Scientist: The target is RuvA, a Holliday junction branch migration subunit, from Lentisphaerota. Its site is mostly helical, mixing charged and nonpolar side chains.

Target sequence: MIGSLTGILKESSFTEILIDVNGVGYLVFIPLCTFDKLPKVGEKASILVYTNVKEDDIQLYGFATAQEKQLFKLLMTVSGIGPKIALNVLSTMSVSSFCAAVANADLKAINGISGIGKKTAELLVLELKNKVKDISPESSFEKAKVPDALSKSMEDAVRALVQLGFKQENAMKAIHELAAGKDPKECSTENLIRLALRSLNK

Starting 86-residue minibinder: SRRRRRRFARRLRILLFILQALAGGAGGRESDAAMSRREFARMFRSADIDEVERRFMRFLRRLDINDRRYARPLRRLFRELRRDRR

Predicted starting complex, target first:
Amino acid sequence: MIGSLTGILKESSFTEILIDVNGVGYLVFIPLCTFDKLPKVGEKASILVYTNVKEDDIQLYGFATAQEKQLFKLLMTVSGIGPKIALNVLSTMSVSSFCAAVANADLKAINGISGIGKKTAELLVLELKNKVKDISPESSFEKAKVPDALSKSMEDAVRALVQLGFKQENAMKAIHELAAGKDPKECSTENLIRLALRSLNK
Amino acid sequence: SRRRRRRFARRLRILLFILQALAGGAGGRESDAAMSRREFARMFRSADIDEVERRFMRFLRRLDINDRRYARPLRRLFRELRRDRR
């Protein structure tokens, strides 16, 4: 079982890479979010790998973070979701955004992912609703507990308010107060910004 | 560089969130805000950032929101977008 690869990136595309580890070229399938984090061709790369073993094939799937790999594995436990559809999820949404969509039963967001129909989206929510909080980002143990089901939308909203000239601490306070006890559907990045602007401009 | 491209994408996303929030909160229709977000996103892919900035600021003034408060921060954001474009 191959768990990670470190070597020279020989070829890179949106969906796969060839990584040379001491003369052995490994073909690795990747999601789009991993492609965005890779170095240039010819440079050294290190990736996390999931080994998918079939009766007559070995497939390698690569990730930039432990959370990406963990979500990929979790998705594949759901009936009707294979490696290709799991990659589509990670190519369409961030880990945090997808986990929030599952926790909040946002079927429209999930059904918008290529290869996920209405029935499959319902199964995803049913089977993964309580399991997505078990995804443990490596960075969250190095920092205060920032990532949660809503943390990406809140982070983007805080960044937008700071960009508009508000002090970070005031923006964080306003966003966290607005998100507390609210319906998750009202906690989109746009709604958080809009509500915070009304509060902060009083 | 790859770091620069990621910063550009993040800043663009933040700008479009700001557009959506300001247009929706100023009494404009949600369909107007959504159309404008798609229009500006398309323009960033194909047009000069200076022209996009002029149209963005003109759009905010048309909505008669507190655009004087945000003009300096938004001009700074557009300067950062230009820096990170390539």

Colleague: All structures and binding outcomes here are computed, with nothing measured experimentally. Each mutant is compared with the baseline, the best design so far.

Scientist: Would Phe17 to Ala, in helix 1, make the binder better?

Colleague: Probably, yes, and it becomes the baseline. The ring rests against the target's Asp156, Thr189 and Glu190, while alanine only grazes Thr189, Glu190 and Ile193. A bulky aromatic may fit poorly between those acidic residues.

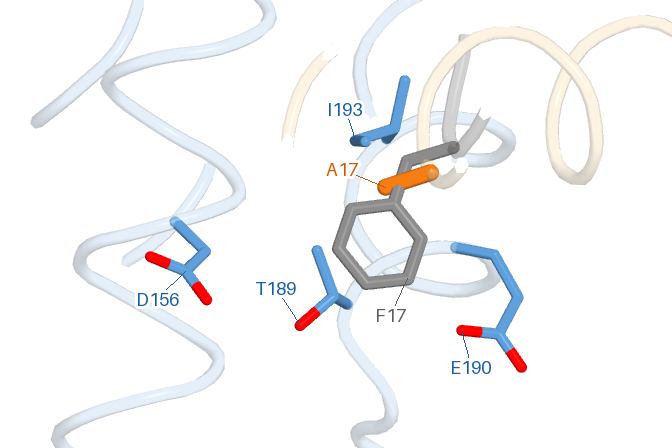
Phe17 to Ala, with the old side chain gray, the new one orange, and target Asp156, Thr189, Glu190 and Ile193 blue. Here and below, any dashes link polar atoms that lie close in one sampled model; the text counts only contacts that most of the models share.

Scientist: Does Arg6 to His, in helix 1, reduce the binder's hold?

Colleague: No, the predicted hold is about the same, so the baseline stays. The pose shifts, but neither residue makes lasting contact with the target.

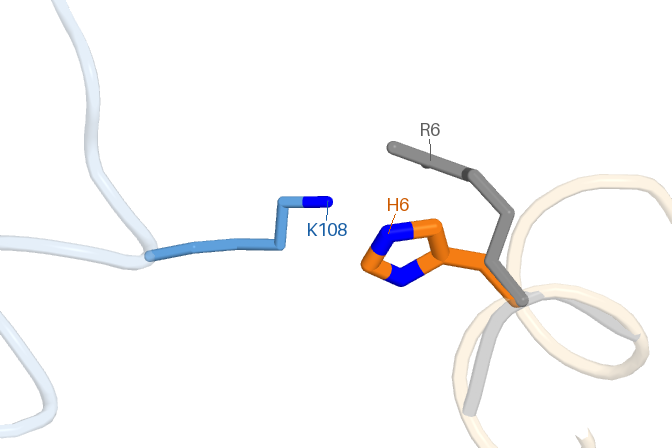
Arg6 to His, with target Lys108.

Scientist: Should Gln20 to Arg with Arg69 to Glu bind worse than the baseline?

Colleague: Yes, far worse in the prediction. In the baseline, Gln20 in helix 1 lies against target Glu190, and Arg69 in helix 4 hydrogen-bonds to target Asn201. The mutant cannot be placed reliably, and either mutation could be responsible.

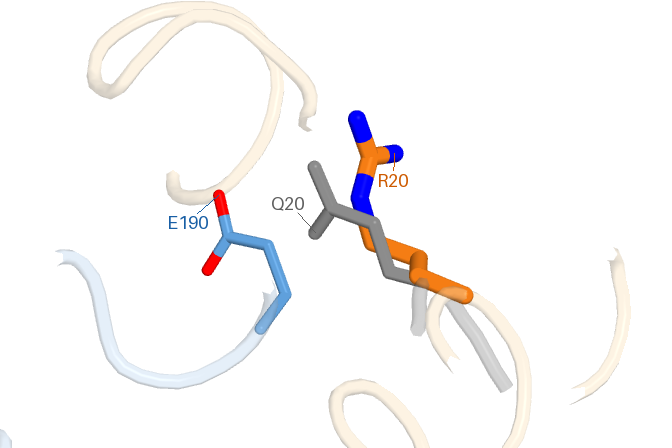
Gln20 to Arg, overlaid on the baseline pose, with target Glu190.

Scientist: For Arg13 to Gln with Leu74 to Val, which way does binding move?

Colleague: Sharply downward, as modelled, leaving no dependable pose. Arg13 in helix 1 forms a salt bridge with target Asp156, and Leu74 in helix 4 touches target Leu164. Glutamine lacks the charge and valine the reach, so either loss might matter.

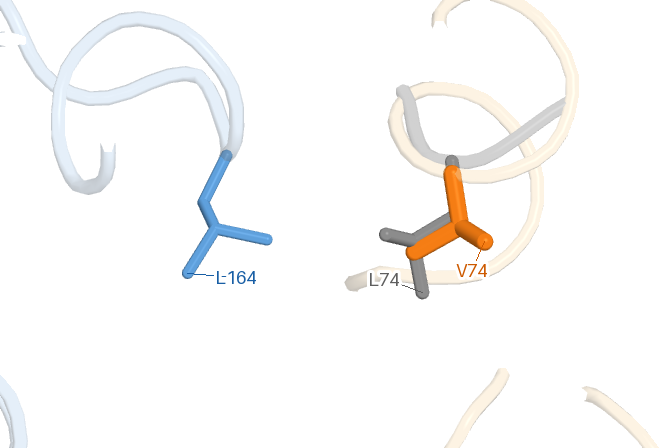
Leu74 to Val, overlaid on the baseline pose, with target Leu164.

Scientist: Is binding lost with Arg10 to Leu and Gly24 to Met, both in helix 1?

Colleague: No, a gain is predicted, and both join the baseline. Leucine keeps the contact with target Arg159 without putting a positive charge beside it. Gly24 brushes target Arg194, while methionine also lightly reaches Glu190 and Asn191. The pose shifts, bringing binder Tyr70 against target Leu197 and binder Arg13 near target Arg159. Less repulsion at position 10 may help, but neither mutation is tested alone.

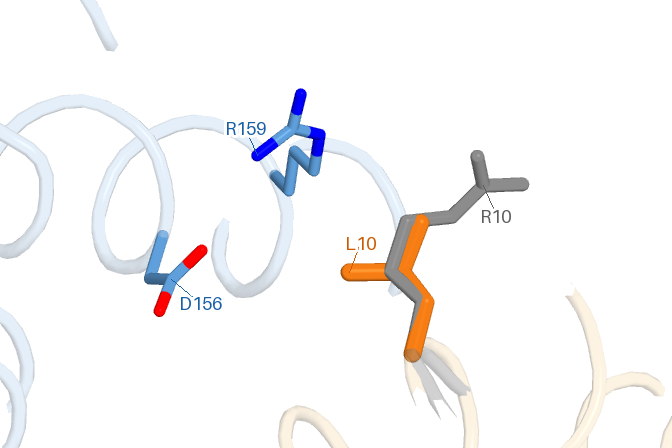
Arg10 to Leu, with target Asp156 and Arg159.

Scientist: Would Ser36 to Met, in helix 2, improve the binder?

Colleague: Probably not; it looks worse. The pose moves, but neither residue steadily touches the target, so the contacts don't explain it.

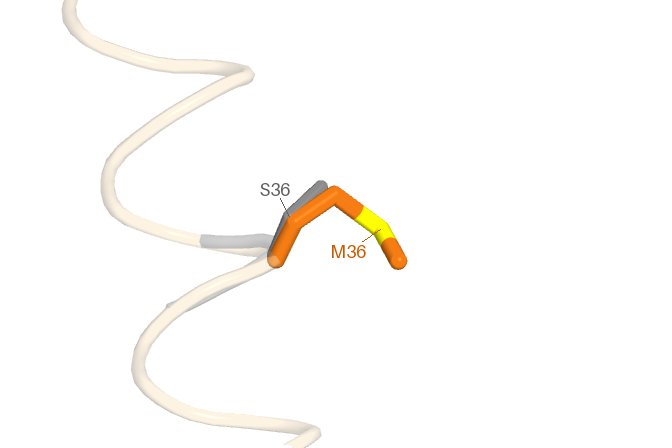
Ser36 to Met, with no target residue close enough to draw.

Scientist: Does Leu77 to Phe, in helix 4, loosen the hold?

Colleague: Yes, the predicted hold is greatly reduced. Leucine sits against target Gln163, and with phenylalanine the binder's placement becomes uncertain. Perhaps the rigid ring is too large there.

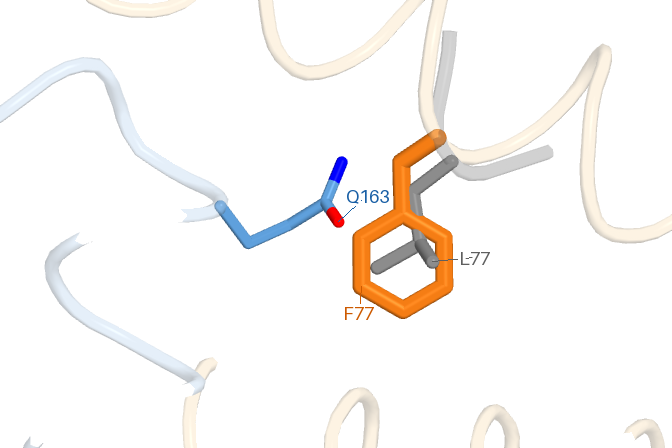
Leu77 to Phe, overlaid on the baseline pose, with target Gln163.

Scientist: Should we expect weaker binding from Ala17 to Arg with Leu74 to Met?

Colleague: Yes, it is expected to be far weaker, with no trustworthy pose. Arginine may crowd the space by target Thr189, Glu190 and Ile193, or flexible methionine may fit target Leu164 less well than leucine does.

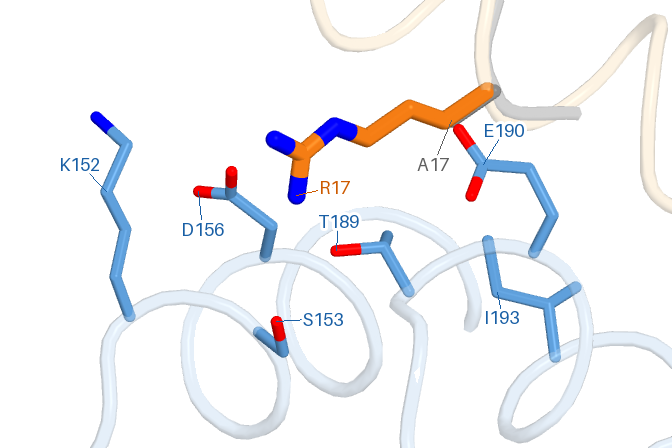
Ala17 to Arg, overlaid on the baseline pose, with target residues including Asp156, Thr189, Glu190 and Ile193.

Scientist: Which direction does binding take with Arg13 to Ile and Tyr70 to Leu?

Colleague: Steeply downward in the prediction, and the new contacts are uncertain. Isoleucine cannot form the salt bridge to target Asp156. Binder Tyr70, in helix 4, lies against target Leu164 and Leu197 and hydrogen-bonds to Asn201, a bond leucine's side chain cannot make. Either loss could contribute.

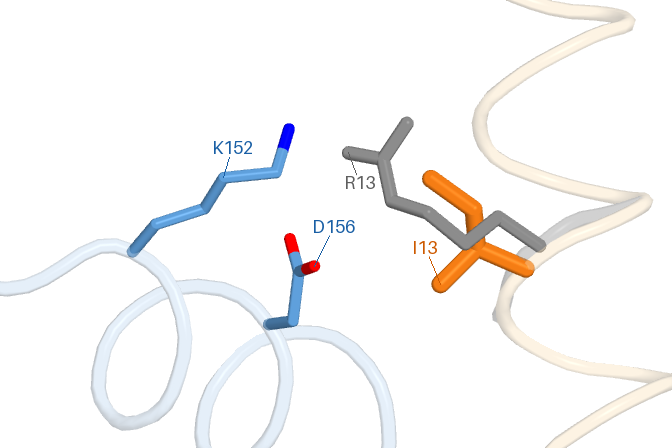
Arg13 to Ile, overlaid on the baseline pose, with target Lys152 and Asp156.

Scientist: Is binding lost with Gln20 to Met?

Colleague: Yes, predicted binding declines greatly. Both side chains rest on target Glu190, so the contacts alone give no explanation. A polar amide may suit that acidic neighbor better than a nonpolar chain.

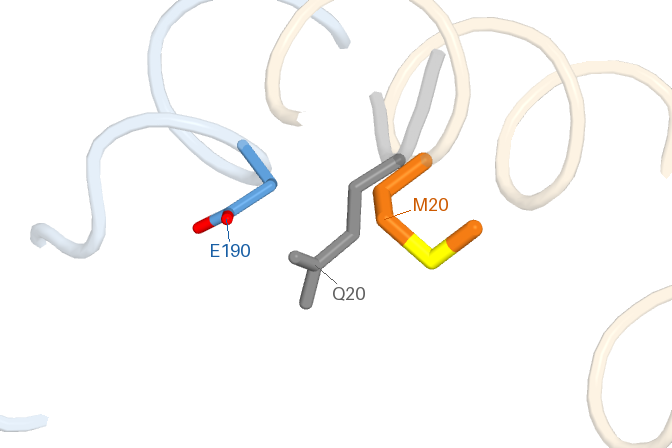
Gln20 to Met, with target Glu190.

Scientist: Would Arg13 to Phe with Gln20 to Glu make a better binder?

Colleague: Probably not; it looks far worse. Phenylalanine touches target Asp156 and Thr189 but gives up the salt bridge, while glutamate sets a negative charge against target Glu190. Both plausibly hurt, although binder Ala17 now sits closer against that same target residue.

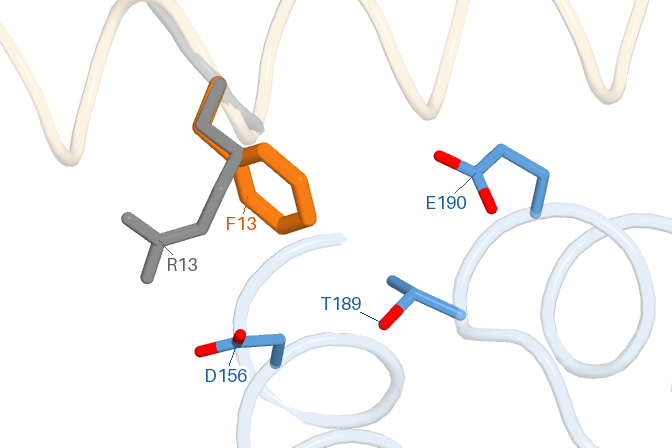
Arg13 to Phe, with target Asp156, Thr189 and Glu190.

Scientist: Do Ile14 to Tyr and Ala17 to Leu, both in helix 1, reduce the hold?

Colleague: Yes, the modelled hold is much weaker, with no reliable placement. Ile14 nestles against target Asp156, Arg159 and Ala160, and Ala17 skims target Thr189, Glu190 and Ile193. Both replacements are larger, so crowding is a possible cause.

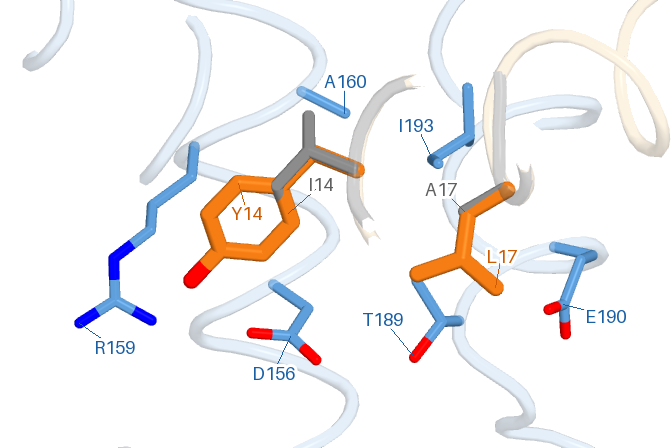
Ile14 to Tyr and Ala17 to Leu, overlaid on the baseline pose, with target Asp156, Arg159, Ala160, Thr189, Glu190 and Ile193.

Scientist: Should Arg2 to His with Arg6 to Glu bind worse?

Colleague: No, it is predicted to be about the same, and the baseline stays. Neither helix 1 position steadily engages the target before or after, though binder Tyr70 loses its contact with target Leu197.

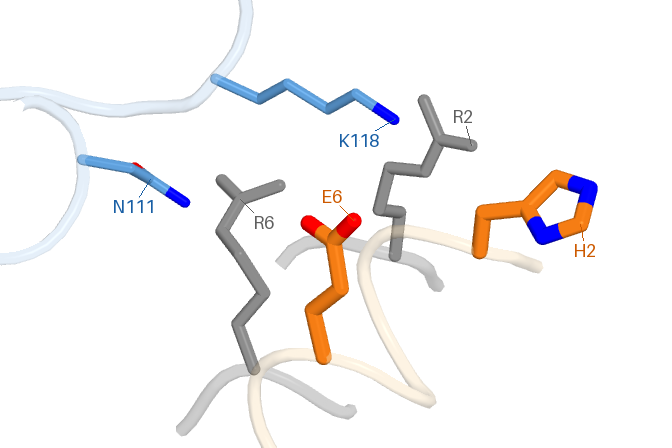
Arg2 to His and Arg6 to Glu, with target Asn111 and Lys118.

Scientist: For Ile14 to Met with Tyr70 to Arg, which way does binding go?

Colleague: Far downward, as computed, and the pose is unresolved. The mutant replaces both a branched side chain against target Ala160 and an aromatic ring against target Leu164 and Leu197. Either change could spoil the nonpolar fit.

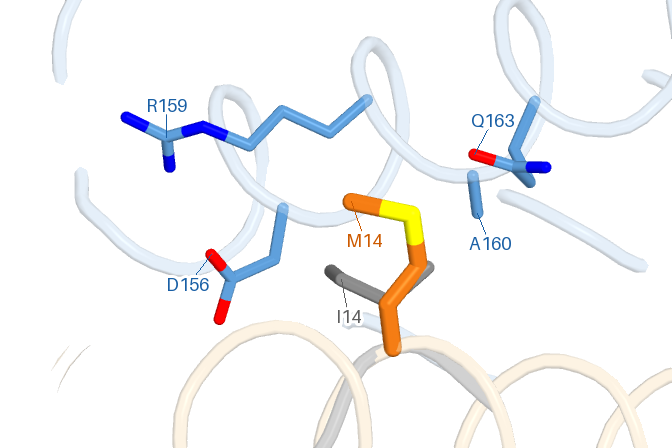
Ile14 to Met, overlaid on the baseline pose, with target Asp156, Arg159, Ala160 and Gln163.

Scientist: Is binding lost with Arg37 to Lys and Tyr70 to Arg?

Colleague: Yes, predicted binding falls steeply. Lysine, in helix 2, preserves the salt bridge to target Glu190. Arg70 touches target Leu164 and Phe166 and hydrogen-bonds to the Leu164 backbone, but the Leu197 contact goes, as do the bonds from binder positions 69 and 70 to target Asn201. That suggests position 70 is the cause, without isolating it.

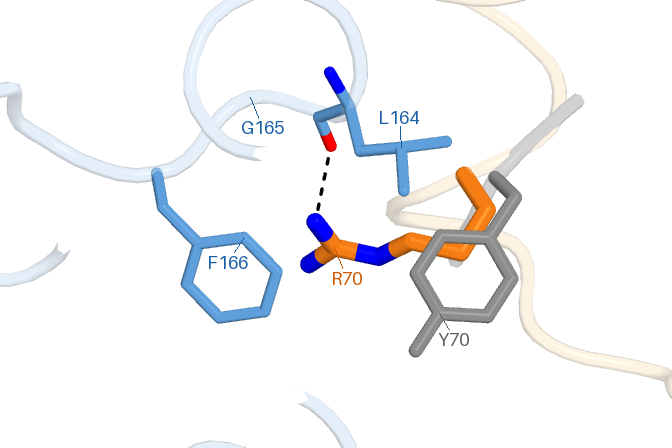
Tyr70 to Arg, with target Leu164, Gly165 and Phe166.

Scientist: Would Gly25 to Leu with Ala41 to Arg make the binder better?

Colleague: Probably, yes, and both enter the baseline. Gly25 in helix 1 hardly reaches target Arg194, whereas leucine settles against Arg194, Leu197 and Arg198. Arginine's carbon stem can make a good partner for leucine. Position 41, in helix 2, has no lasting target contact either way, so the added packing is the likelier cause, though the pair is never separated.

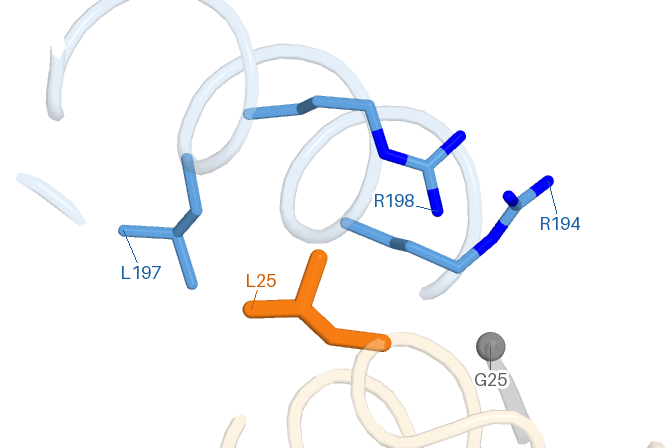
Gly25 to Leu, with target Arg194, Leu197 and Arg198.

Scientist: Do Arg29 to Ser, in a loop, and Asp50 to Tyr, in helix 3, weaken the hold?

Colleague: Yes, the predicted hold is reduced. Neither position keeps contact with the target in either design, which leaves the drop unexplained.

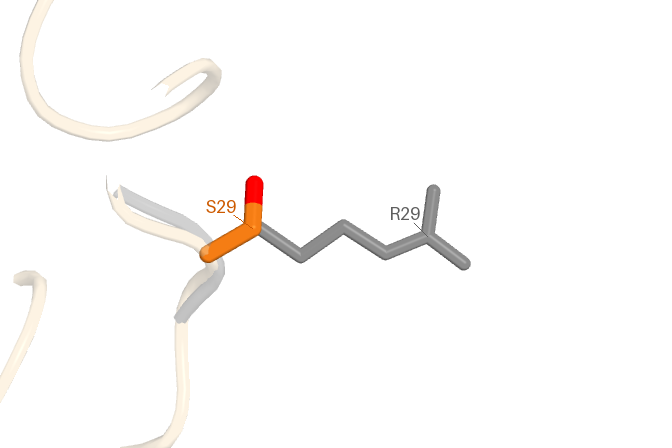
Arg29 to Ser, with no target residue near enough to show.

Scientist: Should Leu63 to Ala, in a loop, bind worse than the baseline?

Colleague: Yes, it is predicted to be worse. Neither residue steadily meets the target, yet binder Pro73 loses a backbone hydrogen bond to target Gln163, and binder Leu74 leaves target Leu164. Leu63 may help position helix 4.

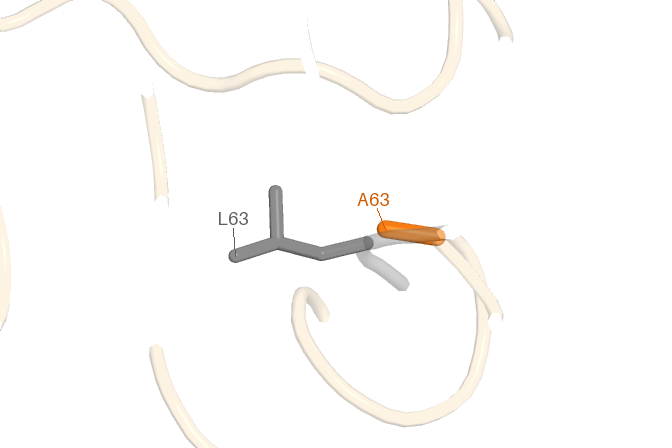
Leu63 to Ala, with no target residue in range.

Scientist: Which design is best overall?

Colleague: The one combining Arg10 to Leu, Phe17 to Ala, Gly24 to Met, Gly25 to Leu and Ala41 to Arg. It is predicted to bind far better than the start, with a confidently modelled interface.

Final sequence: SRRRRRRFALRLRILLAILQALAMLAGGRESDAAMSRREFRRMFRSADIDEVERRFMRFLRRLDINDRRYARPLRRLFRELRRDRR

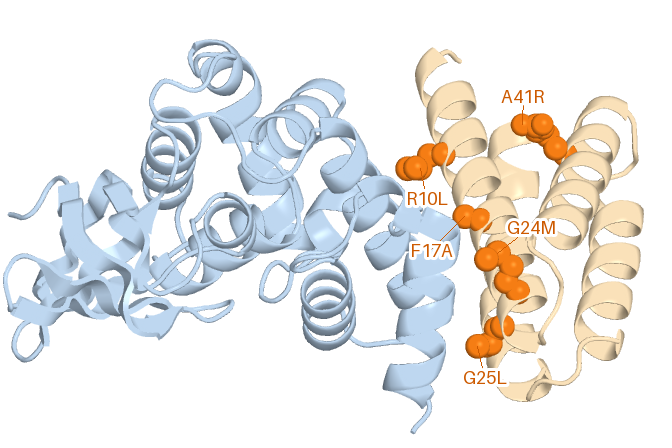
The final complex, with the target pale blue, the binder pale orange and the changed side chains as orange spheres.

Scientist: What does this target want from a binder?

Colleague: The predictions favor an interface carried by helices 1 and 4. On helix 1, they favor Arg13 paired with target Asp156, branched nonpolar Ile14 and Ile18 over target Ala160, a small residue at 17, and neutral, polar Gln20 beside target Glu190, which also pairs with binder Arg37. Nonpolar residues at 10, 24 and 25 appear to suit the target's Arg159, Arg194, Leu197 and Arg198.

On helix 4, they favor Tyr70 and Leu74 against target Leu164, Leu77 against target Gln163, and hydrogen bonds from Arg69 and Tyr70 to target Asn201.

They argue against bulk at 17, methionine at 20 and phenylalanine at 77. Evidence against replacing 13, 14, 69, 70 or 74 comes only from paired mutations. Away from the interface, positions 2 and 6 tolerate the changes tried, but the predictions favor keeping Ser36 and Leu63.